A serine in a target loop lies where the heavy and light chains of the starting antibody Fv meet, hydrogen-bonded to both. It belongs to ribonuclease P protein component 4 from a Candidatus Aenigmatarchaeota archaeon.

Target sequence: MSNRGRGEKPEYQLKIARERITELFNQAENAEPEFADRYVQIARKIGMRFNVRIPKELRRKFCHKCCSFLQTSRTSRIRTKNHILEIECLKCGKRNRYPMRKTS

Starting Fv: VH: EVKLVESGGGLVQPGGSRKLSCAASGFTFSKYSMAWVRQAPGKGPEWVAFIIGDGDNKYYADTVTGRFTISRENAKNTLYLEMSSLRSEDTAMYYCARLLGRYSTSYGMGYWGQGTSVTVSS VL: DVVMTQTPLSLPVSLGDQASISCRSSQSLEVLNLSNFLHWYLQKPGQSPKLLIYKVSNRFSGVPDRFSGSGSGTDFTLKISRVEAEDLGVYFCSQSLSSEPTFGGGTKLEIK

In silico complex, binder last:
């Protein structure tokens, strides 16, 4: 048990918050879209309350414009063309484009 | 037990039309996304189309867009593929498949029928 | 758009041998920390393909534990620790990262 971060947030609270965020995203994967979106909202509120960033791998699982959880082909469409990954949110129409890593 | 049975294949001339059917049983059909996948002799499978179970989202491979239509009748537990402007390149075994995931196409195709053969030849 | 390349095209084995099949994607399947959506199917002679392994390493229901999958990014491997007669057939890899999945051309596992 470290004394690191005295006066801010105890490390055990941050650990619990991160675990809660991860579990909410796991539940969202298997939920109806409306409940999946609610789990994302709860996870974001936990992050704000405990000043914990949602991990990078989870931040790509929801639309940053409308906060809908992205389920491939159901609430999002994912295309690959010319080494570009395009993710379209089907609820709000937001399209994000990312370069894909080429084979060496 | 999940069961998928395709029908409606056969010999057809180039430019012709054909409608394939897939009878589904052993699961709540309306809750699952479905796919058509085809396989030419000696080749790997080629995805043709998706239909998303609780919505009307439909997706097509570039090779069939504008010529094929995927549809379903949930009351009859039946998936369809309407094919028009058929070409020799469309000759293949056509499989009906149910996606492994209920809410995403990312988890692959968990259940496949035995297929129905379509031959486009004069 | 994502091309899946399998090697070898044919893999002759004796029963009881270990077998290893390679699948390479033309583009990384691990983009922006999205999961590696790479799957393996087995098609026995005269049959339709059947799901074997999903998401790289997860065995589908009823698949024996002698099958294992590994890999990430662009390079993936299916291993069979001791080949049995029921394992013979053509193995296909497939990606489903995008809404437009693609399959490899196959690897035929056959008796020497």
């Amino acid at each position: 048990m470290s004394n690191r971060g005295r006066g801010e947030k105890p490390e055990y609270q941050l650990k619990i918050a991160r675990e809660r965020i991860t579990e909410l995203f796991n539940q969202a994967e298997n939920a109806e879209p409306e409940f999946a979106d609610r789990y994302v909202q709860i996870a974001r509120k936990i992050g704000m309350r405990f000043n914990v960033r949602i991990p990078k791998e989870l931040r790509r699982k929801f639309c940053h414009k409308c906060c809908s959880f992205l389920q491939t082909s159901r609430t999002s469409r994912i295309r690959t063309k010319n080494h570009i990954l395009e993710i379209e949110c089907l609820k709000c129409g937001k399209r994000n484009r990312y370069p894909m890593r080429k084979t060496s | 037990e999940v069961k998928l049975v395709e029908s409606g294949g056969g010999l057809v001339q180039p430019g012709g039309s054909r409608k394939l059917s897939c009878a589904a049983s052993g699961f709540t059909f309306s809750k699952y996304s479905m796919a058509w996948v085809r396989q030419a002799p000696g080749k790997g499978p080629e995805w043709v189309a998706f239909i998303i179970g609780d919505g009307d989202n439909k997706y097509y491979a570039d090779t069939v867009t504008g010529r094929f239509t995927i549809s379903r009748e949930n009351a009859k537990n039946t998936l369809y593929l309407e094919m028009s402007s058929l070409r020799s390149e469309d000759t293949a075994m056509y499989y009906c498949a149910r996606l492994l995931g209920r809410y995403s196409t990312s988890y692959g195709m968990g259940y496949w029928g035995q297929g129905t053969s379509v031959t486009v030849s004069s | 758009d994502v091309v899946m390349t399998q090697t070898p095209l044919s893999l002759p084995v004796s029963l009881g041998d270990q077998a290893s099949i390679s699948c390479r994607s033309s583009q990384s399947l691990e983009v922006l920390n999205l999961s590696n959506f790479l799957h393996w199917y087995l098609q026995k002679p005269g049959q339709s393909p059947k799901l074997l392994i999903y998401k790289v390493s997860n065995r589908f229901s009823g698949v024996p534990d002698r099958f294992s999958g590994s890999g990430s990014g662009t390079d993936f491997t299916l291993k069979i620790s001791r080949v049995e007669a029921e394992d013979l057939g053509v193995y296909f890899c497939s990606q489903s990262l995008s809404s437009e999945p693609t399959f490899g051309g196959g690897t035929k596992l056959e008796i020497k």

No experiment backs the structures or outcomes here; all are computed predictions. H: and L: mark the binder's heavy and light chains, while target residues, such as that serine, S73, carry no prefix. Numbering is sequential along each chain. Each step modifies the parent sequence, the best design so far.

## Step 1

L:L32 in CDR-L1 rests against R60 and Y98. L:S99 in CDR-L3 hydrogen-bonds to S73 and the I78 backbone. Change: L:L32→G and L:S99→D. Predicted effect on the binder's hold: much looser.

Glycine only grazes the target. Aspartate keeps the hydrogen bonds and forms a salt bridge with R77, but L:E100 loses its own. Packing is apparently sacrificed while a charge pair merely changes hands.

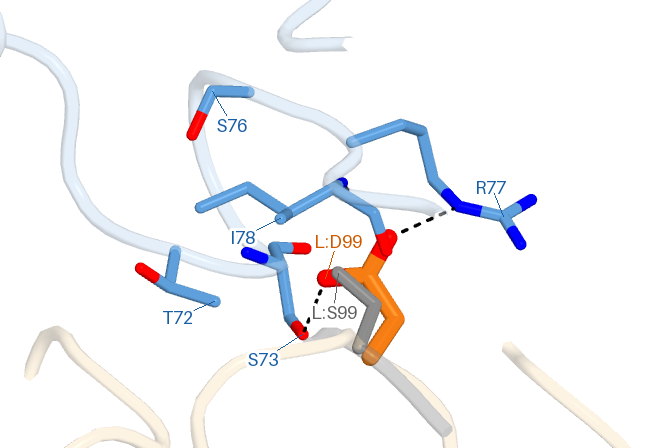
L:S99→D beside S73, R77 and I78, with the old side chain gray, the new one orange and target residues blue. Throughout, dashed lines are the polar contacts of just the one model drawn; the description keeps to bonds found in a majority of the models.

## Step 2

H:S104 in CDR-H3 brushes Q71 and T72, and L:S98 in CDR-L3 sits against I78. The H:S104→R, L:S98→D variant should bind far less tightly than the parent sequence.

The complex cannot be modelled reliably, so no contacts explain the result.

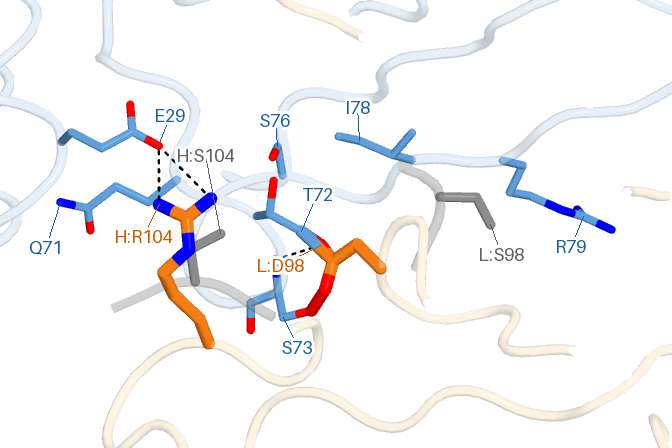
L:S98→D and H:S104→R, with Q71, T72 and I78.

## Step 3

Under evaluation is L:L32→Y, at the leucine touching R60 and Y98. The resulting binder is predicted to be about as tight as the parent sequence, which stays.

Tyrosine hydrogen-bonds to the R60 backbone and lies against L85 and I87. This partly hydrophobic patch seems to accept another bulky residue.

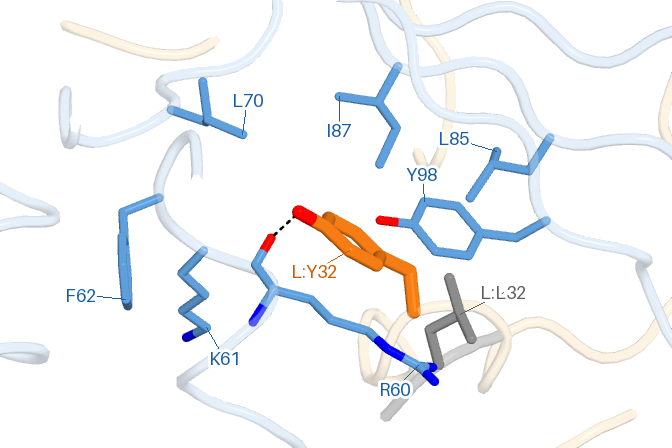
L:L32→Y among R60, L85, I87 and Y98.

## Step 4

H:S106 in CDR-H3 hydrogen-bonds to T72, L:N33 in CDR-L1 touches E57, and L:S99 links S73 and I78.

Prediction // H:S106→E, L:N33→V, L:S99→D // probably a worse binder.

Glutamate keeps the T72 bond but approaches E29, a likely repulsion. Valine hardly reaches E57, and aspartate trades serine's hydrogen bonds for an R77 salt bridge. Any of these could contribute.

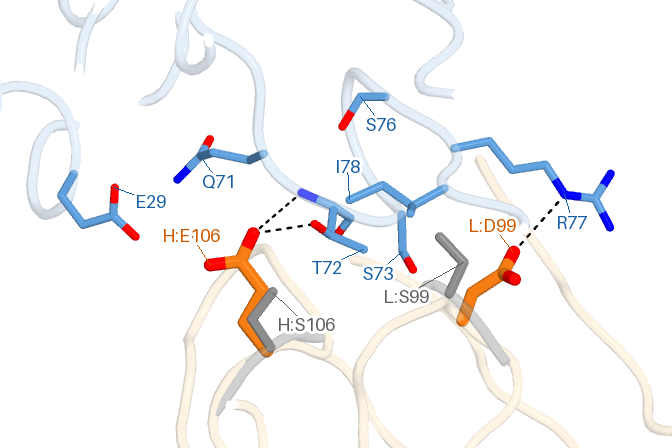
L:S99→D and H:S106→E, with E29, T72 and R77.

## Step 5

L:S28 in CDR-L1 pairs backbone to backbone with R101, and L:S98 contacts I78. Change: L:S28→W and L:S98→K. Expected effect on the hold: looser.

Tryptophan keeps the backbone bond and leans on R101, while lysine hydrogen-bonds to T80. Elsewhere, contacts rearrange, with H:Y103 leaving N30 and A31 and H:Y59 leaving R77. These losses may outweigh the gains.

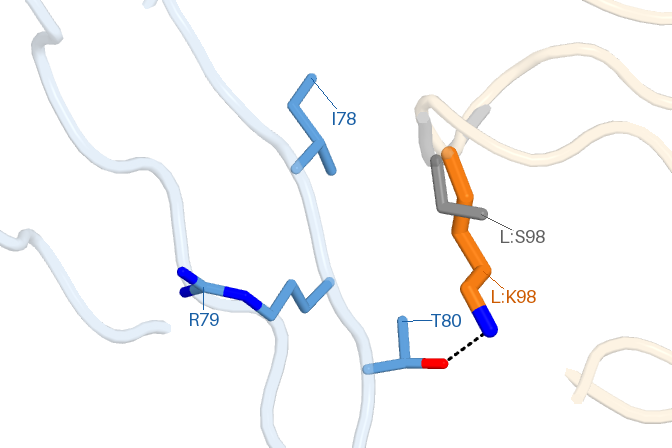
L:S98→K beside I78, R79 and T80.

## Step 6

H:I52 in CDR-H2 lies against S73 and R74, H:Y107 in CDR-H3 hydrogen-bonds to E29, and L:S99 bonds to S73 and I78. The H:I52→Q, H:Y107→N, L:S99→F variant should bind much more weakly than the parent sequence.

No dependable binding geometry emerges. Phenylalanine lacks serine's hydroxyl and may crowd the site, but its effect is not isolated.

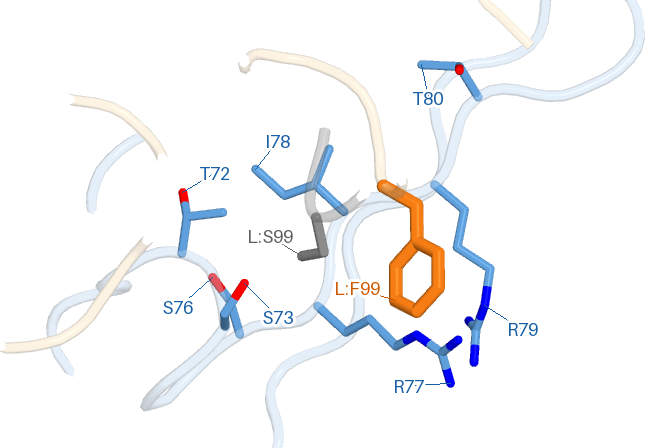
L:S99→F near S73, R77 and I78, with the variant laid onto the earlier design's pose.

## Step 7

In CDR-L1, L:Q27 contacts H83 and M100, while L:L34 skims R60, L85 and I87. It is L:Q27→H with L:L34→Y that is evaluated, and the result is a tighter predicted binder, which becomes the parent sequence.

Histidine retains the packing, reaches K102 and hydrogen-bonds to H83. Tyrosine finds no stable partner, so histidine looks the likelier contributor, though neither is tested alone.

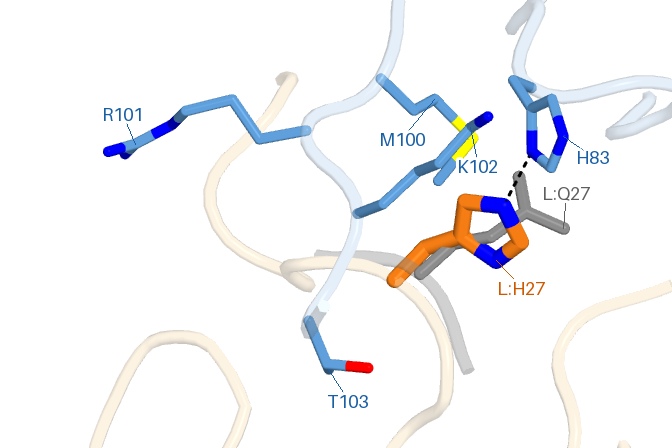
L:Q27→H beside H83, M100 and K102.

## Step 8

H:Y59 in CDR-H2 hydrogen-bonds to the S73 backbone and rests on S73 and R77. L:N33 touches E57, and L:S99 holds S73 and I78.

Prediction // H:Y59→F, L:N33→D, L:S99→D // probably a far worse binder.

Phenylalanine still packs but, lacking the hydroxyl, loses the hydrogen bond. L:D33 loses contact with E57, plausibly through repulsion. L:D99 keeps serine's hydrogen bonds.

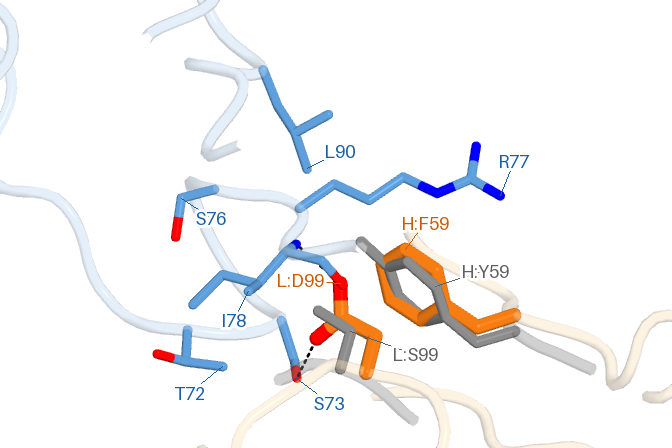
L:S99→D and H:Y59→F around S73, R77 and I78.

## Step 9

L:N33 still sits against E57. Change: L:N33→G. Predicted effect on the hold: tighter. The replacement is carried forward.

Glycine scarcely meets E57 and K61. Neighbouring L:L32 gains contact with E57, and L:V31 releases L85 and M100. The benefit may come from letting CDR-L1 settle differently, since glycine allows backbone angles that other residues resist.

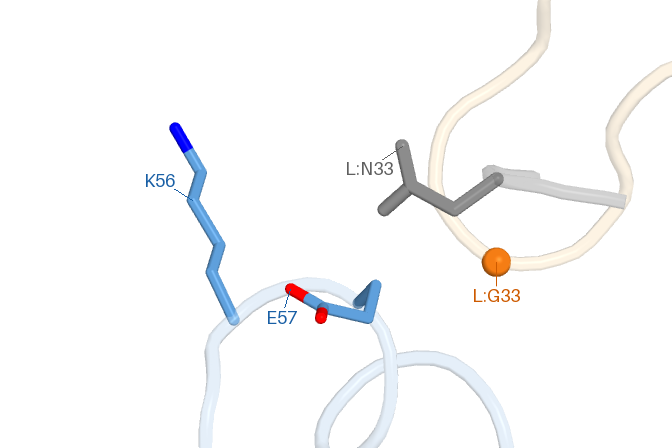
L:N33→G beside K56 and E57.

## Step 10

H:Y59 contacts S73 and R77, and L:L97 in CDR-L3 touches L85. L:Y34 now bonds to the R60 backbone and lies against R60, I78 and I87. The H:Y59→H, L:Y34→F, L:L97→S variant should bind more tightly, and it becomes the parent sequence.

Histidine preserves tyrosine's contacts and adds a hydrogen bond to R77. Phenylalanine occupies a different patch, P55, E57 and L58, while serine makes little contact. Framework residue H:D62 gains a salt bridge with K81, H:G53 and H:R102 gain backbone bonds to R74 and N30 respectively, and light-chain contacts with T103 disappear. This suggests a broader reseating that no single replacement can claim.

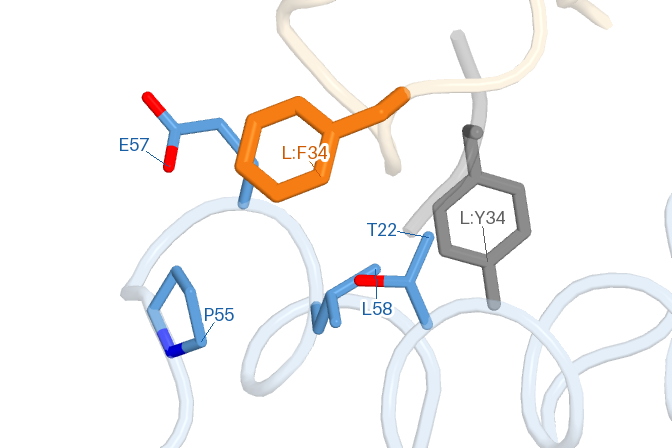
L:Y34→F near P55, E57 and L58, with the old binder laid onto the new pose.

## Step 11

In CDR-H2, H:F50 grazes S73, H:N57 bonds to the R74 backbone, and H:H59 bonds to R77 and the S73 backbone. Under evaluation are H:F50→H, H:N57→Q and H:H59→E, and the resulting binder is predicted to be looser than the parent sequence.

H:H50 hydrogen-bonds to S73, glutamine moves to L90, and glutamate forms salt bridges with R77 and R79. The lost bonds to the S73 and R74 backbone seem to matter more than the added charge pairs.

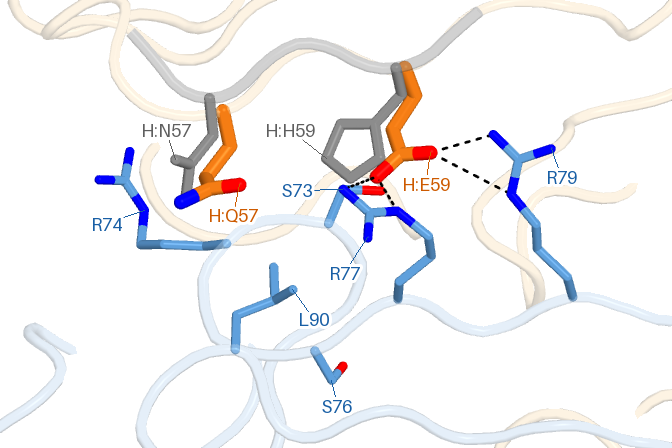
H:H59→E and H:N57→Q, with R74, R77, R79 and L90.

## Step 12

H:H59 bonds to S73 and R77, and L:S97 brushes T72 and I78. L:L32 now nestles among R60, K61, I78, L85 and I87.

Prediction // H:H59→Y, L:L32→G, L:S97→L // probably a much worse binder.

Tyrosine drops the R77 hydrogen bond, L:L97 regains L85, and the K81 salt bridge disappears. Glycine gives up leucine's broad packing, a plausible major cost, though the reversions confound it.

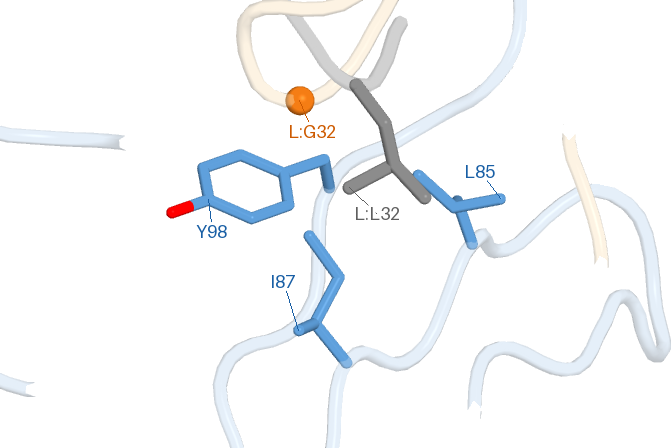
L:L32→G near L85, I87 and Y98, with the old binder laid onto the new pose.

## Step 13

L:L32 fills the same patch, and L:S99 still bonds to S73 and I78. Change: L:L32→G and L:S99→D, this time in the current parent sequence. Computed effect on the hold: far looser.

Glycine again makes only glancing contact. Aspartate keeps the local hydrogen bonds but forms no salt bridge, and H:G53 and H:N57 lose their bonds to R74. The disturbance appears to spread across both chains.

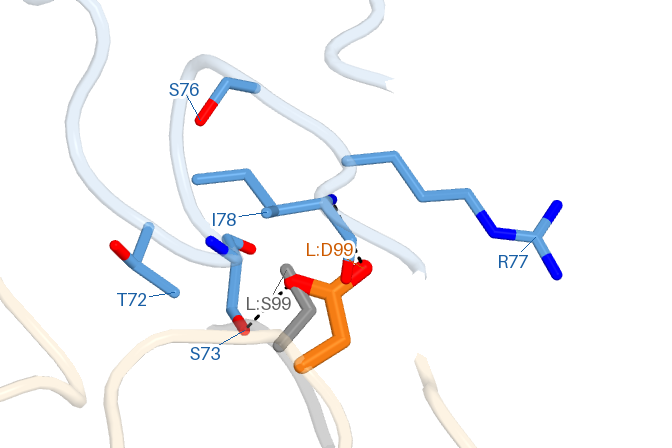
L:S99→D beside S73, R77 and I78.

## Step 14

The H:G53 backbone in CDR-H2 bonds to R74, H:S106 bonds to T72, and H:Y107 rests on E29 and N30. The H:G53→H, H:S106→G, H:Y107→S variant should bind far less tightly than the parent sequence.

Histidine hardly reaches R74, and neither shortened CDR-H3 residue keeps a stable contact. The heavy chain probably loses purchase on both the target's loop and its neighbouring helix.

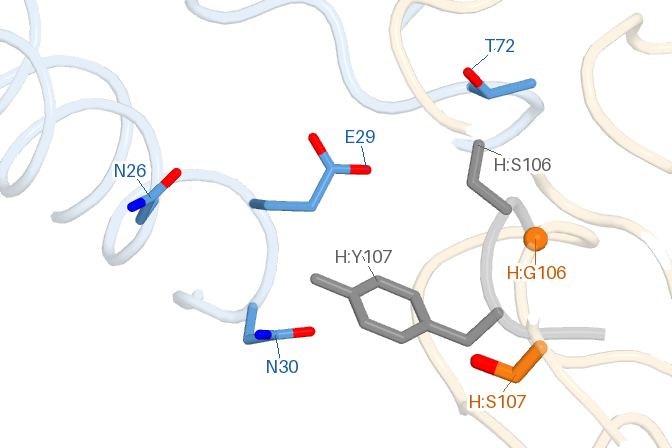
H:Y107→S and H:S106→G, with E29, N30 and T72.

## Step 15

L:G33 now pairs backbone to backbone with E57. It is L:G33→L that is evaluated, and the result is a looser predicted binder than the parent sequence.

Leucine contacts I78, but the E57 bond is gone, as are the backbone bonds from H:G53 to R74 and H:R102 to N30. As with asparagine, a side chain here seems to hinder the loop's preferred shape.

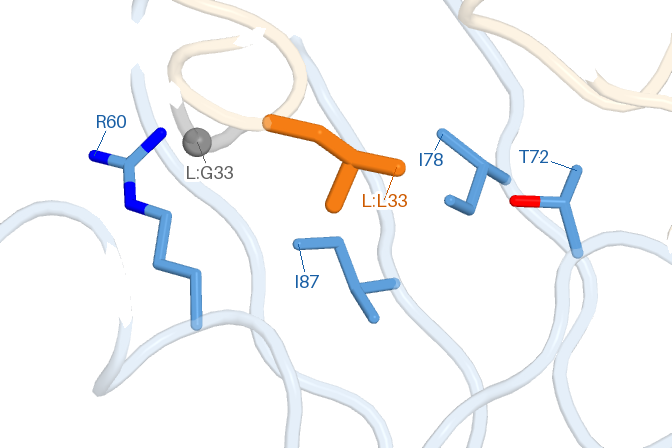
L:G33→L near R60, I78 and I87, with the old binder laid onto the new pose.

## The resulting design

The best design comes from step 10 and is predicted to bind far better than the start. It carries H:Y59→H, L:Q27→H, L:N33→G, L:L34→F (by way of tyrosine) and L:L97→S.

Final Fv: VH: EVKLVESGGGLVQPGGSRKLSCAASGFTFSKYSMAWVRQAPGKGPEWVAFIIGDGDNKHYADTVTGRFTISRENAKNTLYLEMSSLRSEDTAMYYCARLLGRYSTSYGMGYWGQGTSVTVSS VL: DVVMTQTPLSLPVSLGDQASISCRSSHSLEVLGFSNFLHWYLQKPGQSPKLLIYKVSNRFSGVPDRFSGSGSGTDFTLKISRVEAEDLGVYFCSQSSSSEPTFGGGTKLEIK

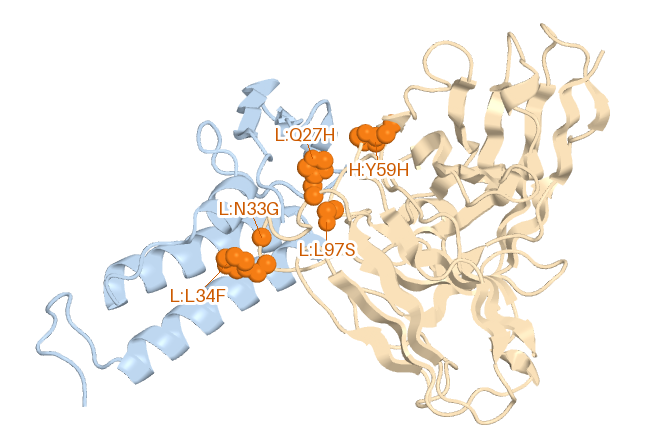
The whole final complex, with the target pale blue, the binder pale orange and side chains that differ from the start as orange spheres.

## What this target wants

The predictions favor hydrogen bonds to the stretch from T72 to I78, especially its backbone. Small polar residues supply them at L:S99, H:T105, H:S106 and H:N57, alongside H:G53 and the ring of H:H59. Aromatic H:Y103 and H:Y107 cover the surface around E29 and N30.

In CDR-L1, they favor bulk at L:32 (leucine, with tyrosine comparable in the starting design) beside glycine at L:33, the only gain traced to a single replacement. Histidine at L:27 facing H83 and phenylalanine at L:34 facing P55 and L58 also belong to favored combinations.

They argue against a bulky residue at L:33 and, on evidence from combined replacements only, against glycine at L:32, aspartate or phenylalanine at L:99, charge at L:98, and trimming H:S106 and H:Y107. Although the site is rich in arginine, every variant that introduces an acidic residue is predicted to bind worse, even when it forms a salt bridge.